User: The target is an acyl carrier protein from Bacillota, and the starting binder is an antibody Fv.

Target sequence: MTKMIKSEQIVEIIEEVIGVKIDDYSMKPMSKGLDSLAILKLVTFFEDRFGIEIDDEDLTAENMSSVNAIINMVKKYDSEE

Starting binder sequences: VH: EVQLQQSGPELVQPGASVKISCKTSGYTFTNFKMHWVKQSHGKSLEWIGGIGPRRETTSYKQSFKDKATLTVDKSSSTAYMELNSLTSEDSAVYYCATGNFDYWGQGTLVTVSA VL: DILLTQSPAILSVSPGERVSFSCRASQSVGNSLHWFQQRINGSPRLLIEYAGKLSSGIPSRFSGSGSGTDFTLTINSVESEDIADYYCQQSHGLVRTFGSGTKLEIK

Modelled complex:
Amino acid sequence: MTKMIKSEQIVEIIEEVIGVKIDDYSMKPMSKGLDSLAILKLVTFFEDRFGIEIDDEDLTAENMSSVNAIINMVKKYDSEE
Amino acid sequence: EVQLQQSGPELVQPGASVKISCKTSGYTFTNFKMHWVKQSHGKSLEWIGGIGPRRETTSYKQSFKDKATLTVDKSSSTAYMELNSLTSEDSAVYYCATGNFDYWGQGTLVTVSA
Amino acid sequence: DILLTQSPAILSVSPGERVSFSCRASQSVGNSLHWFQQRINGSPRLLIEYAGKLSSGIPSRFSGSGSGTDFTLTINSVESEDIADYYCQQSHGLVRTFGSGTKLEIK
Repeated sequence: MTKMIKSEQIVEIIEEVIGVKIDDYSMKPMSKGLDSLAILKLVTFFEDRFGIEIDDEDLTAENMSSVNAIINMVKKYDSEE
Repeated sequence: EVQLQQSGPELVQPGASVKISCKTSGYTFTNFKMHWVKQSHGKSLEWIGGIGPRRETTSYKQSFKDKATLTVDKSSSTAYMELNSLTSEDSAVYYCATGNFDYWGQGTLVTVSA
Repeated sequence: DILLTQSPAILSVSPGERVSFSCRASQSVGNSLHWFQQRINGSPRLLIEYAGKLSSGIPSRFSGSGSGTDFTLTINSVESEDIADYYCQQSHGLVRTFGSGTKLEIK
């Protein structure tokens, strides 16, 4: 199965939403501008740019806790099931 | 390899309906939205609408809202578009495309005979 | 619906020339403007997304620029394989729209 979503694309979108360059994927985006409104914007961007439908159940503090956590959450929608 | 394989050409009479299929392979069908696009002969592309395969949520351009119906069959990884009450103005090539428009089907020619 | 106006309708150039395609939106679309190539008898192919992001596998001679209402697709040095129709598409509104297209011909 072809992987259609790349980590670099996800990171670029996060950078666009919070306005911060991300070199360390363990960084905590909620401490750098990813508030509740920014999370809704981020989800809209992911859905529009990747053509996916993100479940509200995935929008948890845990999944937003680091850039890596966001990457893993988004890549779930590109999984080989 | 991602492939979107559409059903073959249709020659139909005015007033009839057609259902075009778009069978997918090479990616996880239920994760990605599908769009449909019309291209009349020698003309530009026109977005018809899109469908999310998981929740089956549809959106349509207003002019196609009563013309087109988008559905999916998750078990066969296939998207469908039904066009009803066909007129000569519906004669066109119709494409399916992935939600980010990275992959397109080969197109399905629909010809509505006068 | 947001109207996209492409000009000119036909571009006729020699191989190796630089060519630019224009797309003007009837209202601002921010950076949500994309470019597609369609060769004769082919399906559309995504070239540029979000004004200037080169799609995967697209040659670097293609580039995009612009924001708001005025956008440009550029081929730095045209090759014979670039003979095609080129369309812009916006995704700013709820309804996606395409421009009328520009045909590229090689002299």

Structures and rankings here are all computed: they reflect how good each interface is predicted to be, and no experiment stands behind them. Residues are numbered sequentially along each chain. The first mutation is K53Q in VL, in CDR-L2. What does swapping that lysine for glutamine do?

Expert: The K53Q variant is a far better predicted binder than the start, so it becomes the current lead. Lys53 of VL has no lasting contact with the target, whereas Gln53 hydrogen-bonds to the target's Gln9 and Arg49. Two contacts also appear in VH: the Asn100 side chain bonds to the backbone of the target's Arg49, and Asp102 forms a salt bridge with the target's Lys3. A likely reason is charge: lysine and Arg49 are both positive, while glutamine is neutral and can still hydrogen-bond.

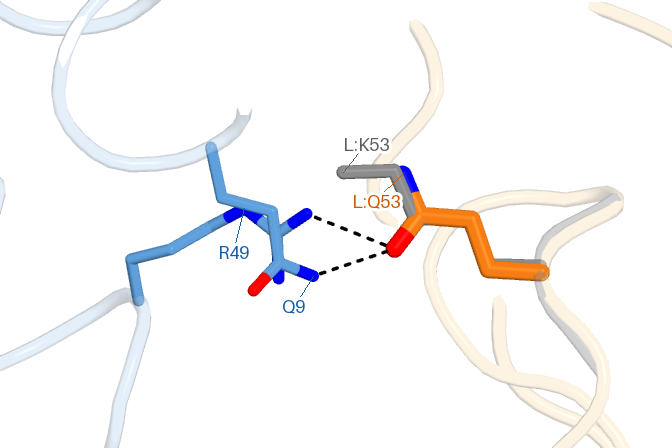
VL K53Q with the target's Gln9 and Arg49, the old binder laid over the new model; the old side chain is gray, the new one orange and the target's residues blue. Dashes in these pictures mark polar contacts in a single prediction; the description keeps to bonds found in a majority of the models.

User: Next is G30R in VL, on that lead. Gly30 sits in CDR-L1 and has no steady contact. What does an arginine do there?

Expert: It leaves the prediction about where it was, so the current lead stays. Arg30 does reach the target, forming a salt bridge with Glu16, and VH Asp102 now also lies against the target's Lys3. Opposite charges explain the new bridge, but the contacts don't say why it brings no gain. One possibility is that holding a long, flexible, exposed side chain in place costs about as much as the bridge returns.

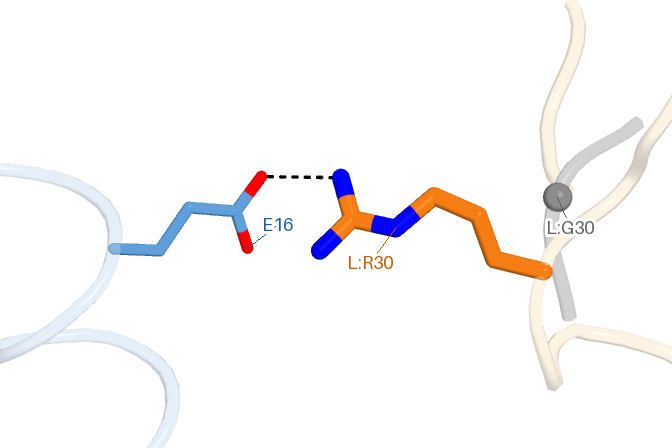
VL G30R and the target's Glu16.

User: Now P53Q in VH. Pro53 is in CDR-H2 and only grazes the target's Glu53. Does a polar side chain make more of that spot?

Expert: The variant is a far poorer predicted binder, and the mutation is dropped. Gln53 does gain something locally, a hydrogen bond from its backbone to the target's Glu53. Elsewhere in VH, though, Asn100 loses its bond to the Arg49 backbone and Asp102 loses its salt bridge with Lys3. Those losses may be part of the answer, but the contacts don't show how a change in CDR-H2 brings them about.

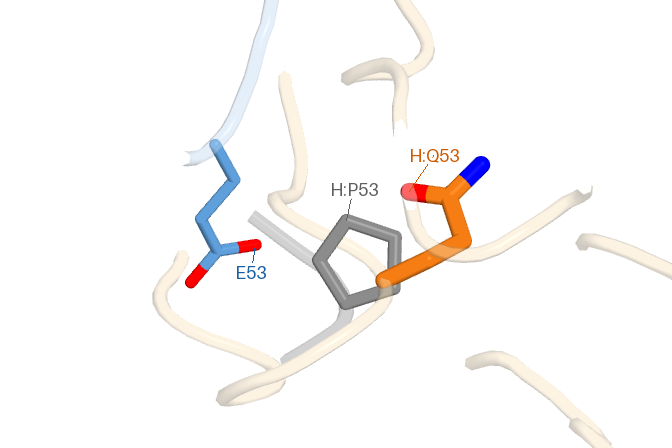
VH P53Q and the target's Glu53.

User: L94A in VL, then. Leu94 is in CDR-L3, with no steady contact of its own. What happens when it is cut back to alanine?

Expert: This variant is a better predicted binder and becomes the current lead, now carrying K53Q and L94A in VL. The backbone of Ala94 hydrogen-bonds to the target's Asp48. VL Tyr50 gains as well: it rests against the target's Gln9 and Phe50, and its side chain bonds to the backbone of Arg49. The one loss is VH Val2's contact with the target's Met1. The smaller side chain may simply let this part of VL sit closer.

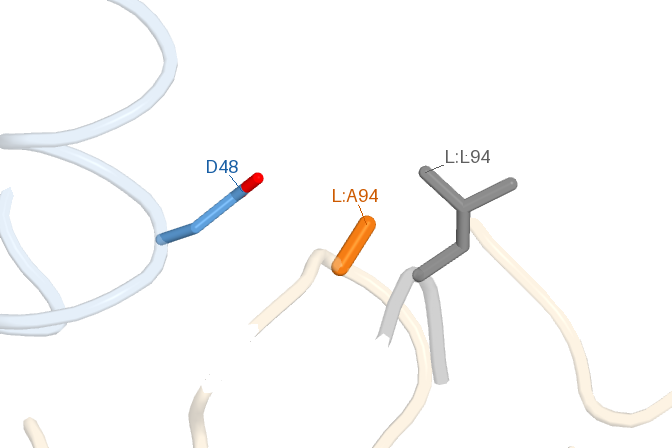
VL L94A and the target's Asp48, with the old binder laid over the new model.

User: Back to VH position 53, this time with P53K. The target's Glu53 is acidic, so does a lysine suit it?

Expert: On the prediction, no: this is a far poorer binder than the current lead, which is kept. Lys53 makes a backbone hydrogen bond to Glu53, but its charged side chain forms no salt bridge there. VH Lys33 comes to rest against the target's Ile52 and the VH Arg54 side chain bonds to the Glu53 backbone, while VH Asn100 loses its contact with Phe50. That tally doesn't explain so large a drop. What can be said is that neither a neutral nor a positive side chain replaces this proline.

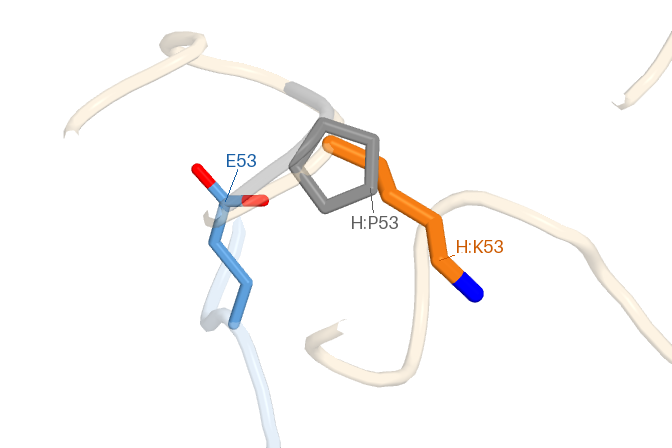
VH P53K and the target's Glu53.

User: Y103F in VH removes only a hydroxyl group. Tyr103 is in CDR-H3, and its side chain hydrogen-bonds to the backbone of the target's Met1. How much does that bond matter?

Expert: Very little, it seems, since the variant ranks level with the current lead and replaces nothing. Phe103 gives up the hydrogen bond but lies against Met1. The inference is that a greasy contact with Met1 is enough here, and that the hydroxyl adds little.

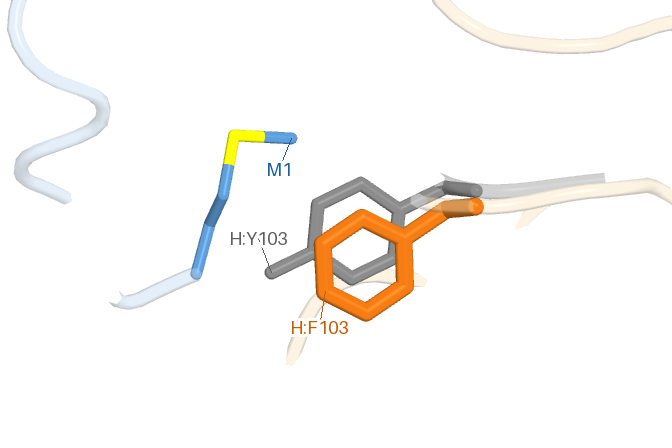
VH Y103F and the target's Met1.

User: K33L in VH looks riskier. Lys33, in CDR-H1, forms a salt bridge with the target's Asp48, rests against Glu47 and Gly51, and shares a backbone-to-backbone hydrogen bond with Gly51. What is left with leucine?

Expert: A better predicted binder, and a new current lead: VL K53Q and L94A plus VH K33L. The salt bridge and the contact with Glu47 go. The backbone pairing with Gly51 stays, and Leu33 nestles against Gly51 and Ile52. VL Arg96 also settles against Asp48. One reading is that burying lysine's charge costs more than its salt bridge repays, a cost that a neutral side chain avoids.

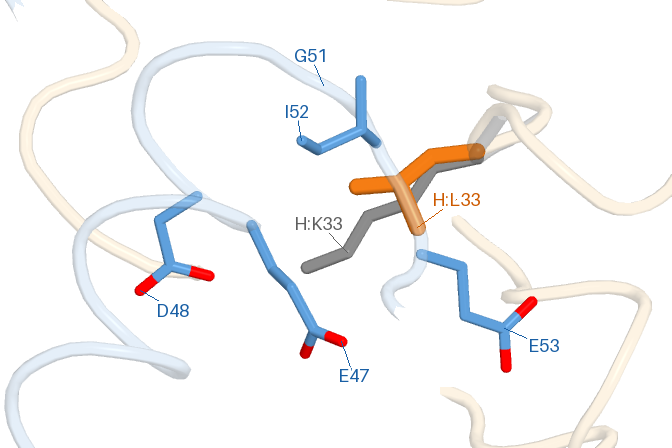
VH K33L among the target's Glu47, Asp48, Gly51, Ile52 and Glu53.

User: Y50L in VL comes next. In the current lead, Tyr50 of CDR-L2 lies against the target's Gln9 and Phe50 and bonds to the Arg49 backbone. Can leucine stand in for it?

Expert: Not fully: the variant is a poorer predicted binder, and Tyr50 stays. Leu50 still covers Gln9 and Phe50, but it has no polar group with which to bond to the Arg49 backbone. VH Asn100 loses its own bond to that same backbone. Tyrosine probably suits this spot because it offers both an aromatic face and a hydroxyl, though this variant can't separate the two.

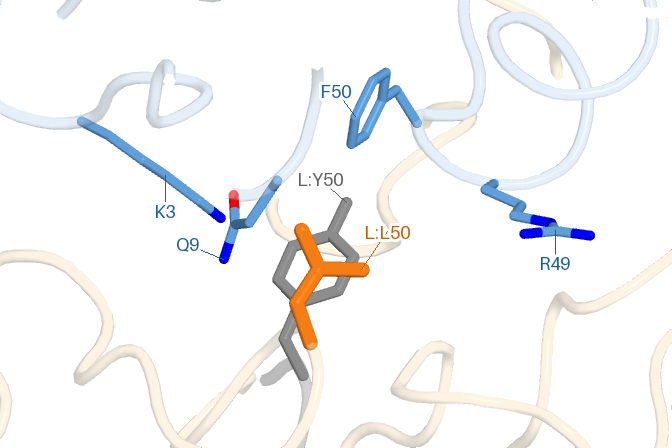
VL Y50L with the target's Lys3, Gln9, Arg49 and Phe50.

User: What about H92Y in VL? His92 is in CDR-L3, and its backbone hydrogen-bonds to the target's Arg49.

Expert: The prediction hardly moves, and the mutation isn't adopted. Tyr92 keeps the backbone bond, adds a hydrogen bond to the target's Glu16 and lies against Arg49. On paper that is a gain, yet the ranking doesn't reflect it. Perhaps the backbone bond, common to both residues, is what counts most.

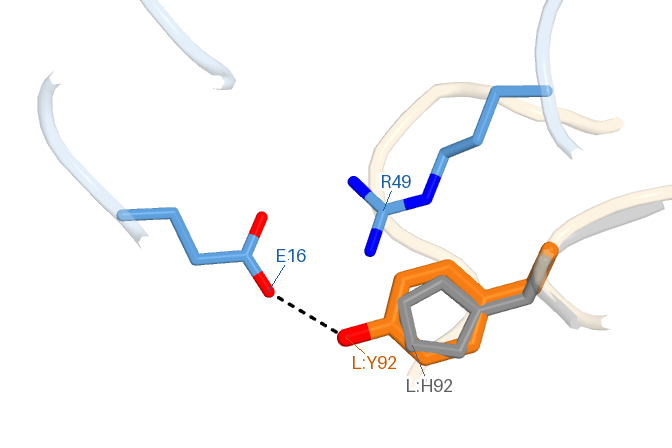
VL H92Y with the target's Glu16 and Arg49.

User: Next door is G93T, also in CDR-L3. Gly93 just brushes the target's Asp48. Does threonine improve on that?

Expert: There is no real change, so the current lead stands. Thr93 brushes Asp48 as lightly as glycine does, and no other contact shifts. The added bulk and hydroxyl seem neither to find a partner nor to get in the way.

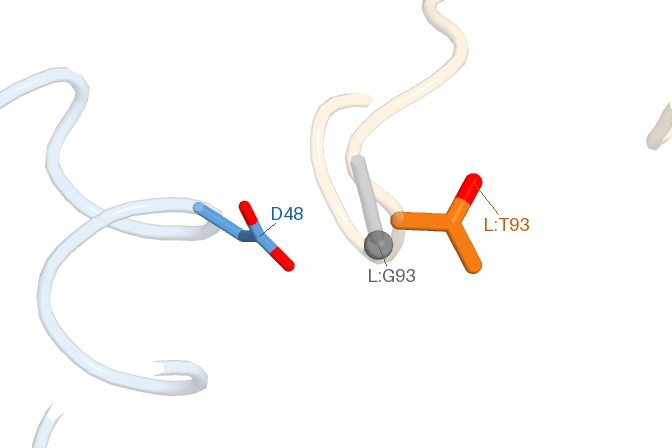
VL G93T and the target's Asp48.

User: A94Y in VL returns to a position already changed once. Ala94 holds Asp48 through its backbone. Could a large aromatic side chain add to that?

Expert: It appears to do the opposite: this is a far poorer predicted binder, and Ala94 is kept. Tyr94 has no steady contact with the target, so the backbone bond to Asp48 is gone, and VL Gln53 no longer rests against the target's Lys6. Size is the likely problem. Leucine also ranked below alanine here, which fits a spot with little room.

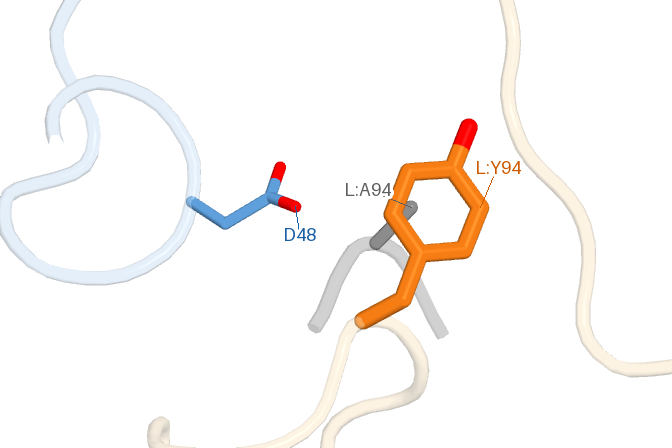
VL A94Y and the target's Asp48.

User: L33Q in VH revisits the other changed position in CDR-H1. Leu33 touches Gly51 and Ile52. What if it becomes polar but stays uncharged?

Expert: The result is about even with the current lead, which keeps Leu33. Gln33 retains the backbone pairing and the contact with Gly51. It trades leucine's contact with Ile52 for side-chain hydrogen bonds to the backbones of Glu47 and Ile52. Away from the site, VH Asn100 loses its bond to the Arg49 backbone and VL Arg96 its contact with Asp48. Leucine and glutamine are both neutral, which fits the idea that lysine's charge was the drawback.

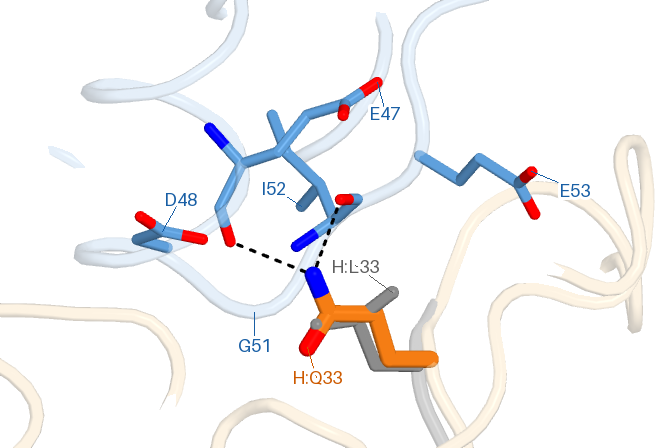
VH L33Q among the target's Glu47, Asp48, Gly51, Ile52 and Glu53.

User: R54E in VH reverses a charge. Arg54, in CDR-H2, forms a salt bridge with the target's Asp55, lies against Glu53 and Asp55, and bonds to Glu53 through its backbone. What does glutamate keep?

Expert: Only the backbone bond, and the variant is a far poorer predicted binder, so Arg54 stays. The salt bridge and the side-chain contacts with Glu53 and Asp55 all vanish. VH Asp102 picks up a salt bridge with the target's Lys3, which doesn't make up for them. The plain inference is repulsion: a negative side chain now faces acidic residues.

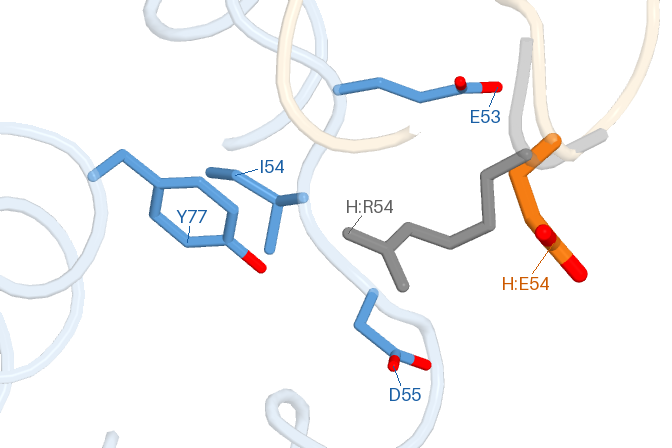
VH R54E with the target's Glu53, Ile54, Asp55 and Tyr77.

User: Y103L in VH goes a step further than phenylalanine did, removing the ring as well. Does CDR-H3 still hold Met1?

Expert: It does, and the variant is predicted to bind about as well as the current lead, though not better. Leu103 loses the hydrogen bond to the Met1 backbone, as Phe103 did, and still rests against Met1. Since all three residues rank alike, neither the hydroxyl nor the ring looks essential, and a hydrophobic side chain appears to do.

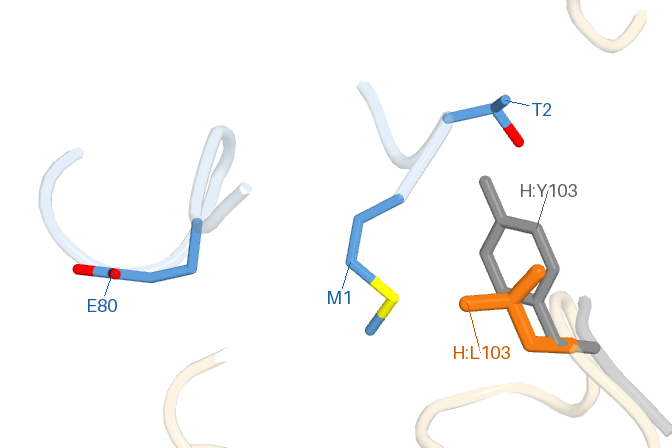
VH Y103L with the target's Met1, Thr2 and Glu80.

User: N31I in VL swaps a polar residue for a greasy one. Asn31 is in CDR-L1 and only skims the target's Gln9 and Glu12. Does that matter?

Expert: Apparently not; the two are level and Asn31 remains. Ile31 skims the same two residues just as lightly. With so little contact either way, the side chain's polarity probably has little to act on.

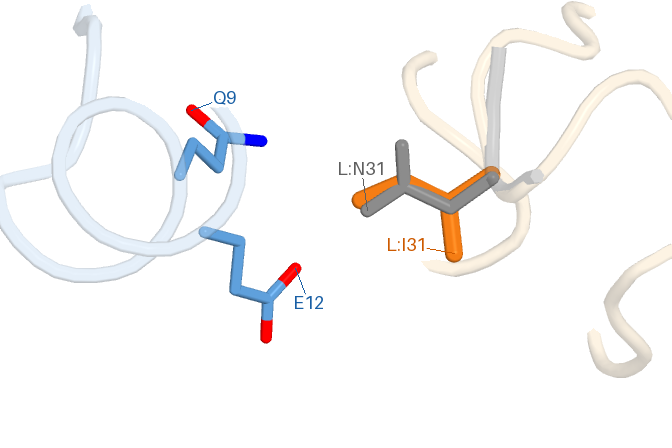
VL N31I with the target's Gln9 and Glu12.

User: And G93F in VL, which puts a big aromatic ring where threonine was tried?

Expert: The ranking is again much the same, and Gly93 is kept. Phe93 loses even the light touch on Asp48, and neighbouring Ala94 loses its backbone bond to that residue, while VL His92 comes to lie against Arg49. That gain may offset the losses. It also suggests that the Asp48 bond alone doesn't account for the benefit of alanine at position 94.

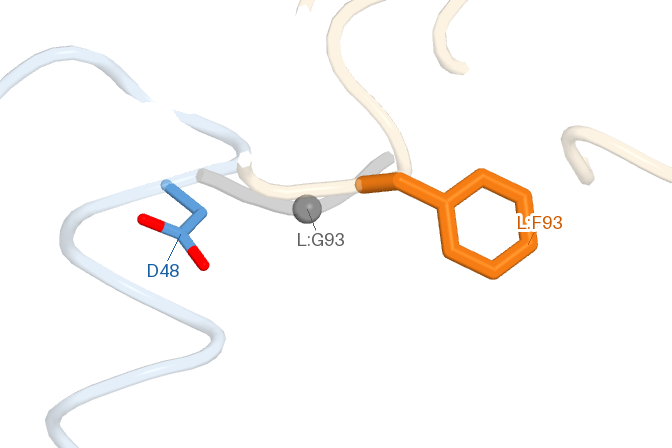
VL G93F and the target's Asp48.

User: Which design is the overall best, then?

Expert: The lead set by K33L was never displaced. It carries K53Q and L94A in VL and K33L in VH, and it is a far better predicted binder than the start.

Final binder sequences: VH: EVQLQQSGPELVQPGASVKISCKTSGYTFTNFLMHWVKQSHGKSLEWIGGIGPRRETTSYKQSFKDKATLTVDKSSSTAYMELNSLTSEDSAVYYCATGNFDYWGQGTLVTVSA VL: DILLTQSPAILSVSPGERVSFSCRASQSVGNSLHWFQQRINGSPRLLIEYAGQLSSGIPSRFSGSGSGTDFTLTINSVESEDIADYYCQQSHGAVRTFGSGTKLEIK

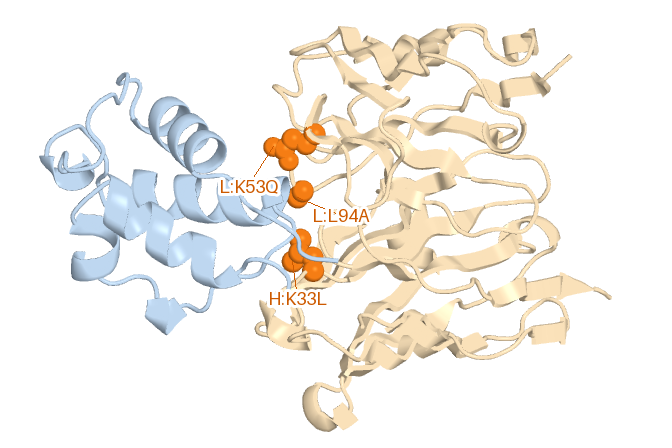
The whole final complex, with the target pale blue, the binder pale orange and the side chains that differ from the start shown as orange spheres.

User: What does this target seem to want from a binder?

Expert: The predictions favor matching its acidic stretch, Glu47 to Asp56, with positive charge from CDR-H2. VH Arg54 should stay positive, since glutamate there is heavily penalized. VH Arg55 forms salt bridges with Glu47, Glu53 and Asp56 in the final model, so it looks worth keeping, though it was never varied. Positive charge doesn't help everywhere, however: lysine loses to leucine at VH 33, where a neutral side chain beside Gly51 and Ile52 is favored and glutamine does about as well. VH Pro53 is best left alone, as both replacements fare far worse for reasons the contacts don't make clear.

In VL, position 53 favors glutamine over lysine near Gln9 and Arg49. Position 50 favors tyrosine, which covers Gln9 and Phe50 and bonds to the Arg49 backbone. Position 94 favors a small residue: alanine beats leucine, and tyrosine is far worse. At VH 103 a hydrophobic side chain against Met1 is enough, aromatic or not.

VL positions 30, 31, 92 and 93 tolerate the changes tried but gain nothing from them, even when new contacts form. So an extra salt bridge or hydrogen bond at the edge is no promise of a better prediction. The things to avoid are negative charge facing the acidic stretch, bulk at VL 94 and any replacement of VH Pro53 like those tried here.